Target, a DUF6894 domain-containing protein from Devosia: MIYFFDVRDGDDLSPDDTGIDLPDPAAARLQATLALTEMARDDLPSNGDERKLSIHVRTAEGPQFDVSLDYELQVTSGQTPDQD

Starting nanobody (VHH): EVQLVESGGGLVQPGGSLTLSCAASGFTISRYAMAWYRQAPGKKRELVAGILNATFINYMDSVKGRFTISRDNAKNSVYLQMNSLRAEDTAVYYCATKLRKYSFSIGPGATYDLWGQGTLVTVSS

Folding the sequences together gives this model.
């Protein structure tokens, strides 16, 4: 079956216009989860103190499931970091 | 200036193996979908394999199990390992990228923005 993987990064949506053929929903869940965690590993360490990433998985029949990650780095040494 | 440069093409016998490399310069590939295409004489350019990351990969059916796409972000490069080569694999192979971060549109019919010059693979007995 063809699964489409739309990526949301904060307010930015990157739609999947082509989809890929996967044998079942479990394969689609695994692909979305692995892809999201690899994106986080590559991107989060150098890109700020918070990030919302999600993958919206759909088929021609409509939405199936979402995989999401909310990341926050909070300094606990007595104050929130100040950029001034 | 952004560019992609393919290398590793050559003449190989049927059943042989070959590794293609694609080096990117002027941008960092880590967040961008990369692909290999090929064009045989008299045929349309066709997608061979696409990769967004190590776990999100697509192959055309005729190369599944024989070809492996991979990327090395530290070397800013993408590779195509080609095994069990056949005469019908003879083509100019092109590396391509989308200039849009985290595009999962790597399936059949995907479009790409930046292309290399190509490297010729000839499979002949």
């Amino acid at each position: 079956m063809i699964y489409f993987f739309d990526v949301r990064d904060g307010d930015d949506l990157s739609p999947d216009d082509t989809g890929i053929d996967l044998p079942d929903p479990a394969a689609a869940r695994l692909q979305a989860t692995l892809a999201l965690t690899e994106m986080a590993r590559d991107d989060l360490p150098s890109n700020g103190d918070e990030r919302k990433l999600s993958i919206h998985v759909r088929t021609a029949e409509g939405p199936q499931f979402d995989v999401s990650l909310d990341y926050e780095l909070q300094v606990t040494s007595g104050q929130t970091p100040d950029q001034d | 200036e952004v560019q992609l440069v393919e290398s590793g093409g050559g003449l190989v016998q049927p059943g042989g193996s070959l590794t293609l490399s694609c080096a990117a310069s002027g941008f960092t590939i880590s967040r961008y979908a990369m692909a290999w295409y090929r064009q045989a004489p008299g045929k349309k350019r066709e997608l061979v394999a696409g990769i967004l990351n190590a776990t999100f990969i697509n192959y055309m059916d005729s190369v599944k199990g024989r070809f492996t796409i991979s990327r090395d972000n530290a070397k800013n490069s993408v590779y195509l390992q080609m095994n069990s080569l056949r005469a019908e694999d003879t083509a100019v192979y092109y590396c391509a990228t989308k200039l849009r971060k985290y595009s999962f549109s790597i399936g059949p019919g995907a479009t790409y923005d930046l292309w290399g010059q190509g490297t010729l693979v000839t499979v002949s007995s």

The site spans a helical face of the target (Leu34 to Asp43), strand residues such as Phe5, Val7 and Ile55, and an acidic loop from Pro15 to Thr18. The nanobody's CDR1 and CDR2 meet the helical face, while CDR3 reaches across to the strands and loop. Numbering is sequential along each chain, not by an antibody scheme. All structures and binding changes here come from computation, not experiment.

Step 1 puts N53M, T55R and S105K into the starting design and is predicted to weaken binding greatly. Binder Asn53 and Thr55 originally hydrogen-bond to the backbone of target Ala35, and binder Ser105 to that of target Pro15 and Asp17. Long replacements may not suit such close contacts, but the variant has no reliable pose to check this against.

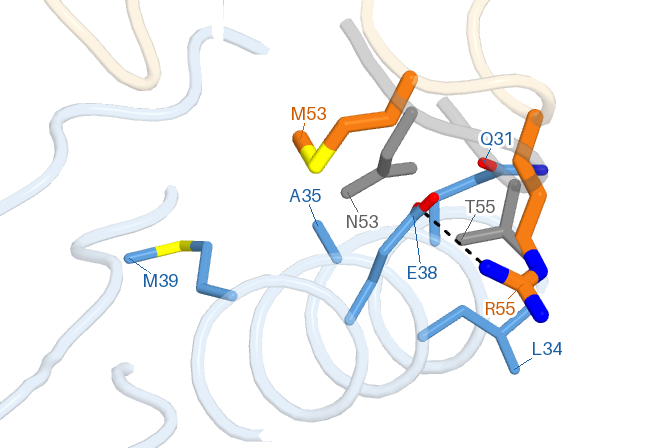
T55R and N53M near target Leu34, Ala35 and Glu38, with old side chains gray, new ones orange and target residues blue. Throughout, dashed lines are the polar contacts of just the one model drawn; only those that persist from model to model count as bonds in the text.

Step 2, N58Y with G107N, ranks lower than the start. Binder Asn58 rests against target Ile20, and the backbone of binder Gly107 bonds to target Thr18. Both mutations add bulk that could disturb these contacts, although the new placement is uncertain.

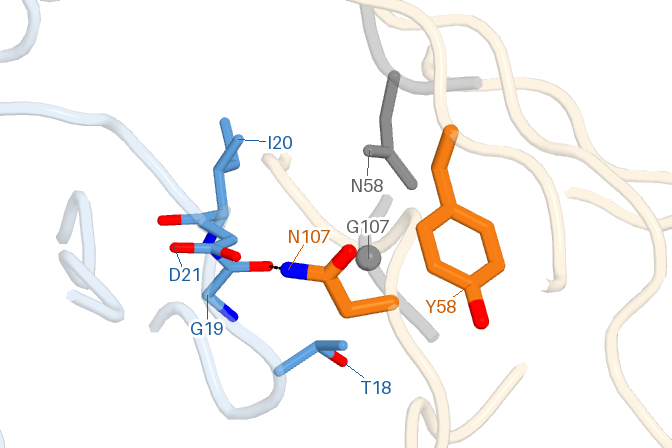
G107N and N58Y beside target Thr18 to Asp21.

Step 3 combines F104Y, S105G and P108N and is predicted to be strongly deleterious. Binder Phe104 sits among target Phe5, Val7, Ala35, Met39 and Ile55, a greasy pocket where a hydroxyl could be costly to bury. Glycine also removes the hydroxyl of binder Ser105, while Pro108 only grazes the target. With no dependable pose, the cause stays open.

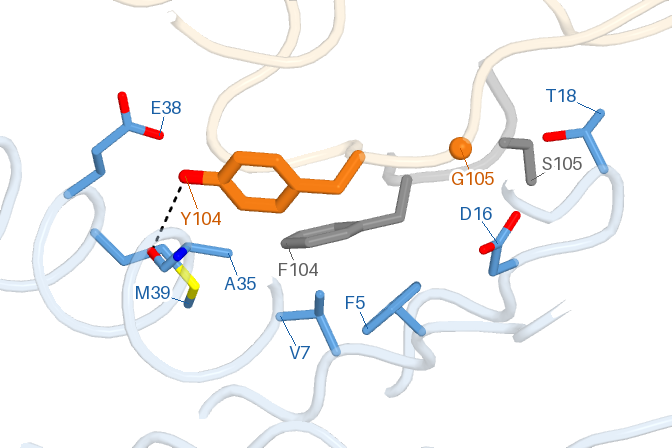
F104Y and S105G with target Phe5, Val7, Asp16, Ala35 and Met39.

In step 4, R100L and S105M give what is expected to be a much weaker binder. Binder Arg100 bonds to the backbone of target Leu13 and leans on target Ser14. Neither new side chain can donate a hydrogen bond, so two polar anchors may be lost, though the complex cannot be modelled confidently.

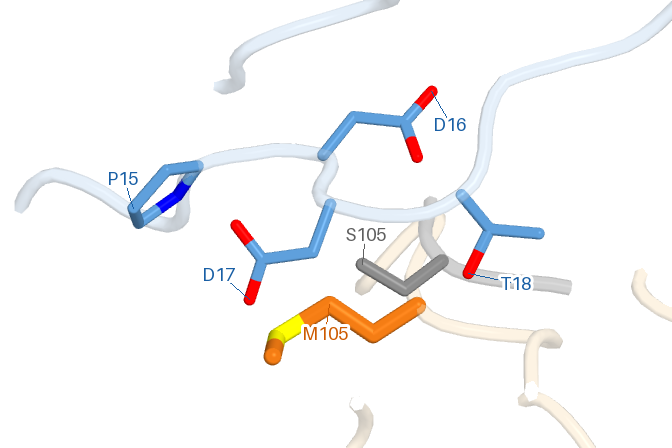
S105M beside the target loop, Pro15 to Thr18.

Step 5 pairs R31S with S105R and ranks far lower. Serine cannot keep binder Arg31's salt bridge to target Asp43. Arginine at 105 looks like a match for target Asp16 and Asp17, yet no clear pose emerges and nothing suggests that it compensates.

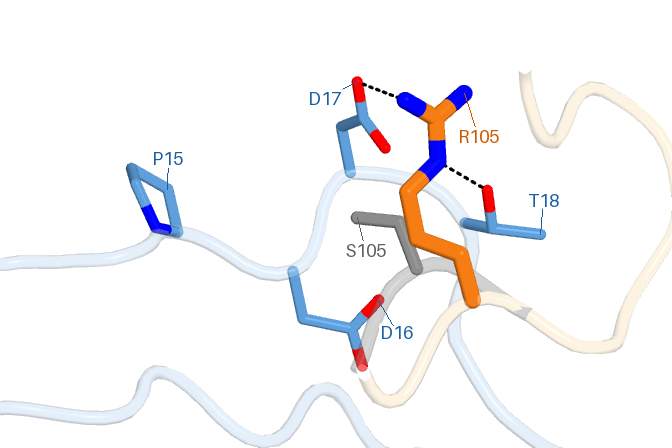
S105R with target Pro15, Asp16, Asp17 and Thr18.

With F56Y and Y102G, step 6 is predicted to bind much more weakly. Binder Phe56 lies against target Phe5 and Ile20, while binder Tyr102 covers target Met39 and bonds to target Asp43. The new contacts are unresolved, but glycine removes both ring and hydroxyl and may loosen CDR3.

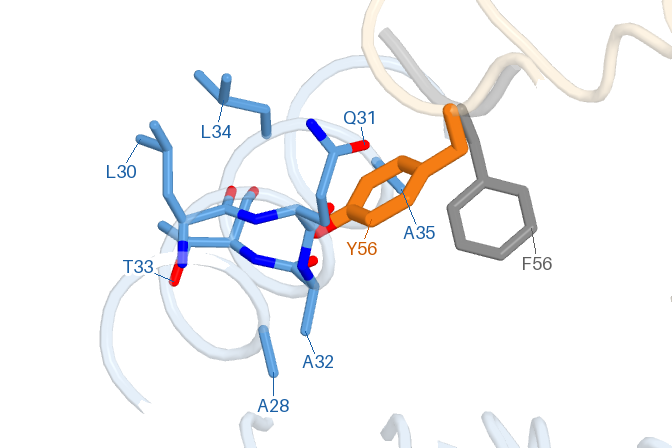
F56Y, overlaid on the earlier pose, near target Gln31, Leu34 and Ala35.

Step 7 brings T55S, K101N and G107L, which together are predicted to weaken binding sharply. Binder Thr55 loses a methyl group that may help it pack against target Leu34, and binder Lys101 only brushes target Ser14. Leucine could crowd the backbone bond from position 107 to target Thr18, a guess in the absence of a settled pose.

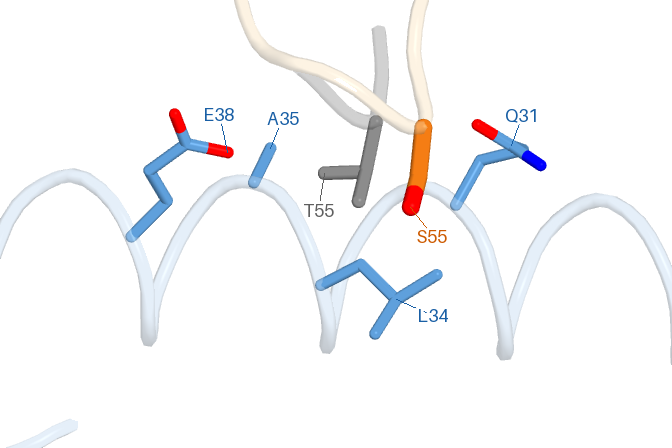
T55S among target Gln31, Leu34, Ala35 and Glu38.

Step 8, made of S105T, P108G and G109N, ranks far lower. Threonine keeps a hydroxyl, and binder Pro108 and Gly109 hardly reach the target, so the old contacts explain little and the new ones are uncertain. Changing a proline and a glycine may reshape CDR3.

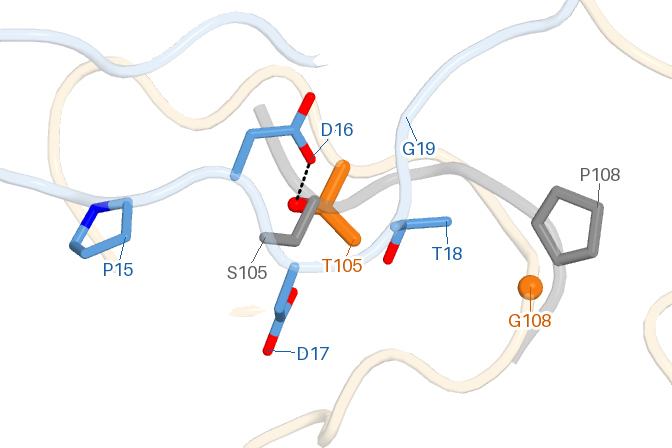
S105T and P108G along target Pro15 to Gly19.

Step 9 tries T55R with Y102V and is predicted to be deleterious. Valine cannot reproduce binder Tyr102's hydrogen bond to target Asp43, and arginine may be too long for the spot beside target Leu34. No trustworthy pose is available to test either idea.

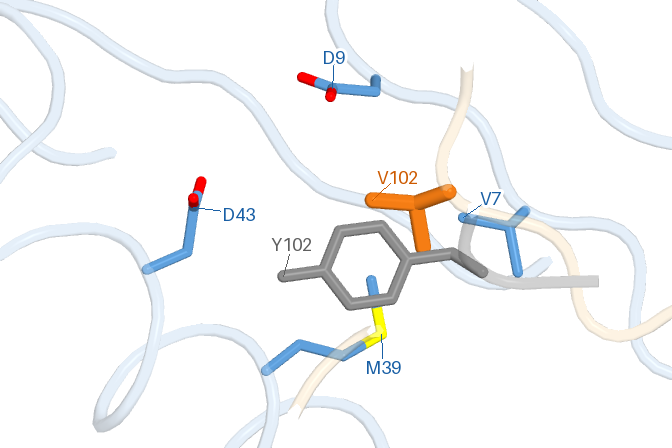
Y102V with target Val7, Asp9, Met39 and Asp43.

Y102Q and F104N, in step 10, are expected to make a far weaker binder. Both original rings contact target Met39, and binder Phe104 extends toward the target's strands. Smaller polar amides probably cover this hydrophobic surface poorly, though their placement is unclear. The start is still the running best.

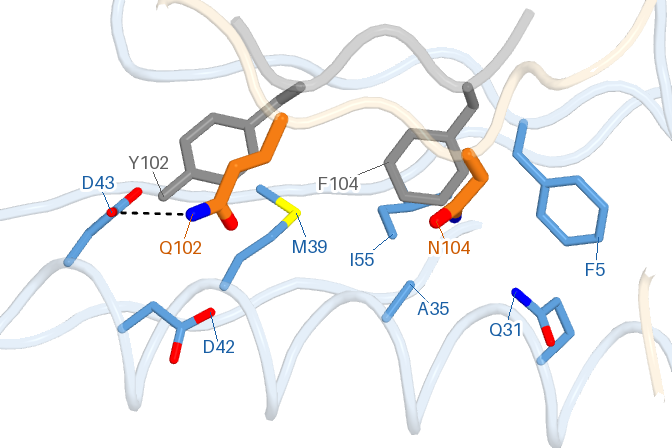
F104N and Y102Q with target Phe5, Ala35, Met39, Asp43 and Ile55.

Step 11 combines N53L, A54E and S105D and is predicted to strengthen binding greatly. Binder Leu53 trades a hydrogen bond for packing against target Ala35, Glu38 and Met39. Binder Glu54 keeps the backbone bond to target Glu38 and, despite that neighbouring negative charge, forms a salt bridge with target Arg41.

Where serine bonded to the backbone of target Pro15 and Asp17, binder Asp105 bonds to that of Asp17 and Thr18, and to the Thr18 side chain. A carboxylate accepts hydrogen bonds well, which may outweigh repulsion from target Asp16 and Asp17. Meanwhile, binder Thr55, Phe104 and Ile106 lose contacts with target Leu34, Asp16 and Thr18, respectively. No single mutation can take the credit, and all three enter the running best.

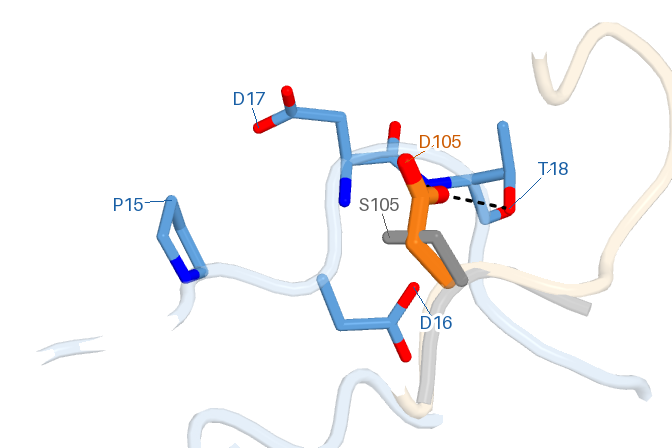
S105D beside target Pro15, Asp16, Asp17 and Thr18.

Step 12 adds F56V and L99D and is predicted to bind more tightly. Binder Val56 gives up the ring's packing against target Phe5 and Ile20, and position 99 has no lasting target contact before or after, so direct contacts do not explain the gain.

The loops may instead settle differently. Binder Thr55 regains target Leu34 and makes a backbone bond to target Gln31, and the backbone of binder Lys101 bonds to target Ser14. The bridge to target Arg41 disappears, as does packing of binder Asn58 on target Ile20 and binder Phe104 on target Met39. Both mutations are carried forward.

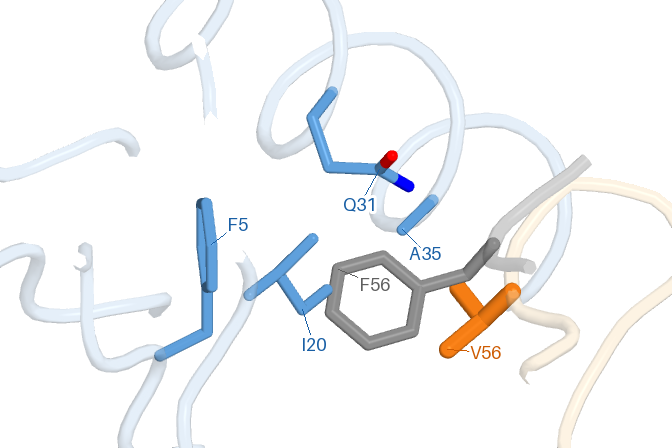
F56V with target Phe5, Ile20, Gln31 and Ala35.

Step 13, with A33Y, V56F and G107S, ranks far lower than this running best. Binder Phe56 packs against target Phe5, Ile20, Gln31 and Ala35, while position 33 still makes no stable contact. However, binder Ser107 loses the backbone bond to target Thr18, binder Thr55 its bonds to target Glu38, and binder Phe104 its contact with target Ala35. Those losses may outweigh the added packing.

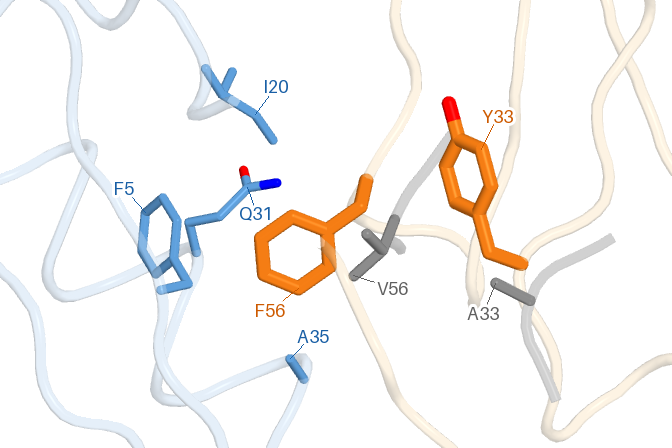
V56F and A33Y, shown with target Phe5, Ile20, Gln31 and Ala35.

Step 14 introduces R31Y, D105W and G109T and is predicted to be highly deleterious. Tyrosine lacks the charge that pairs binder Arg31 with target Asp43, and tryptophan replaces the small carboxylate bonded to target Asp17 and Thr18. Binder Gly109 only skims the target. Either lost anchor could matter, but the pose is too uncertain to say.

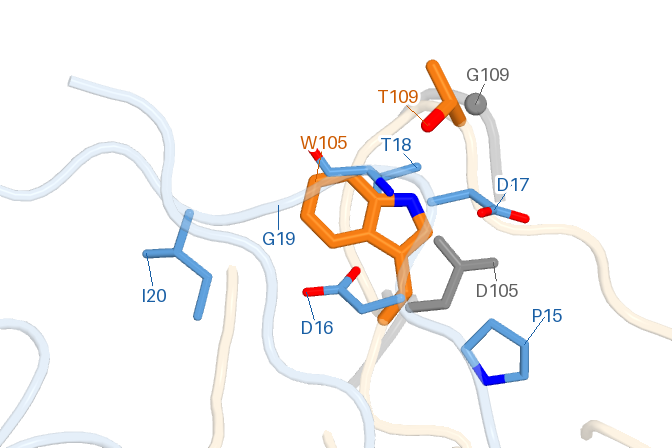
D105W and G109T, overlaid on the earlier pose, along target Pro15 to Ile20.

In step 15, E54A, D99L and T111P are predicted to weaken binding. Binder Ala54 keeps the backbone bond to target Glu38 but no longer packs against it, and positions 99 and 111 remain without steady contacts. Binder Arg31 gains a bond to target Asn47, while binder Asp105 and Gly107 lose bonds to target Asp17 and Thr18, respectively. This suggests an indirect shift in CDR3.

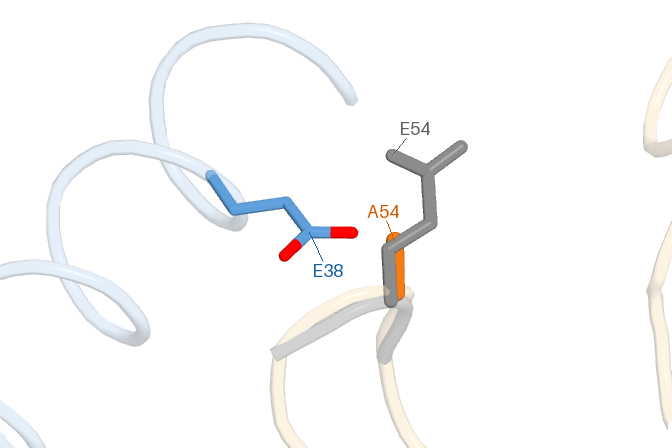
E54A next to target Glu38.

Step 16 pairs R31H with S103K and ranks lower. Binder His31 touches target Asp42 and Asp43 without arginine's salt bridge. Where serine made little contact, binder Lys103 packs against target Ser14, bonds to the Pro15 backbone and bridges to Asp17. Yet binder Asp105 loses its bonds to the target backbone, despite new packing on Thr18, and binder Arg100 leaves target Ser14. The lysine may be competing with its neighbours for the same loop.

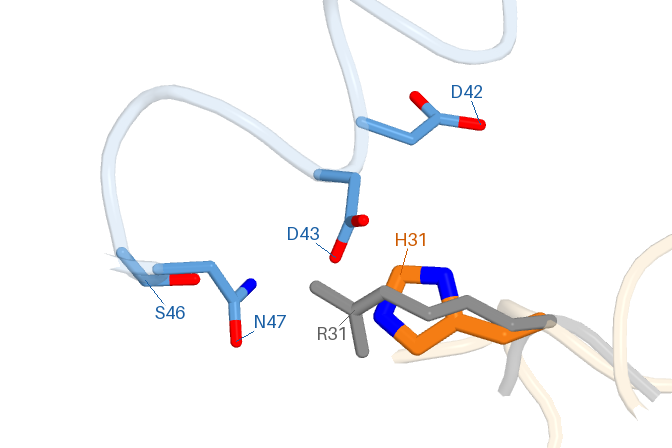
R31H near target Asp42, Asp43, Ser46 and Asn47.

The best design overall comes from step 12. It carries N53L, A54E, F56V, L99D and S105D, has a confidently modelled interface, and is predicted to bind far more tightly than the start.

Final nanobody: EVQLVESGGGLVQPGGSLTLSCAASGFTISRYAMAWYRQAPGKKRELVAGILLETVINYMDSVKGRFTISRDNAKNSVYLQMNSLRAEDTAVYYCATKDRKYSFDIGPGATYDLWGQGTLVTVSS

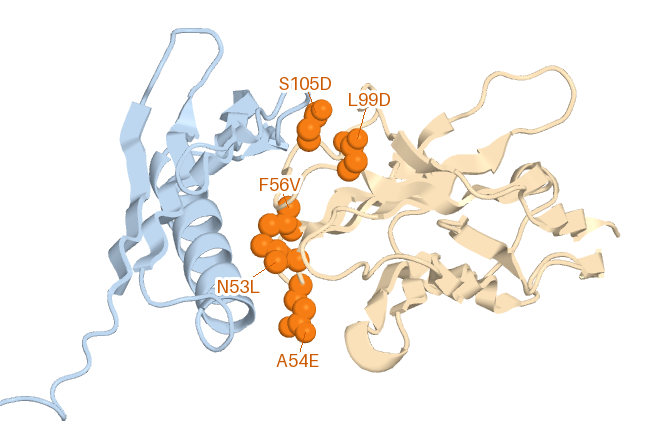
The final complex, with the target pale blue, the binder pale orange and side chains that differ from the start as orange spheres.

Since every step changes several residues, preferences at single positions are inferences. The predictions favor an aromatic core, with binder Phe104 against target Phe5, Val7, Ala35 and Ile55, and binder Tyr102 covering target Met39 and bonding to Asp43. Along the helical face they favor binder Arg31 for its salt bridge, hydrophobic Leu53, and Glu54 and Thr55 bonded to target Glu38. The smaller Val56, together with Asp99, is also preferred.

At the target's acidic loop, the predictions favor hydrogen-bond fit over simple charge matching: a short acceptor, Asp105, with Gly107 bonded to target Thr18 and binder Arg100 and Lys101 holding the adjoining strand. They argue against bulky or positive residues at binder position 105, any side chain at 107, replacing Arg31 or the rings at 102 and 104, and new contacts that come at the cost of hydrogen bonds to that loop.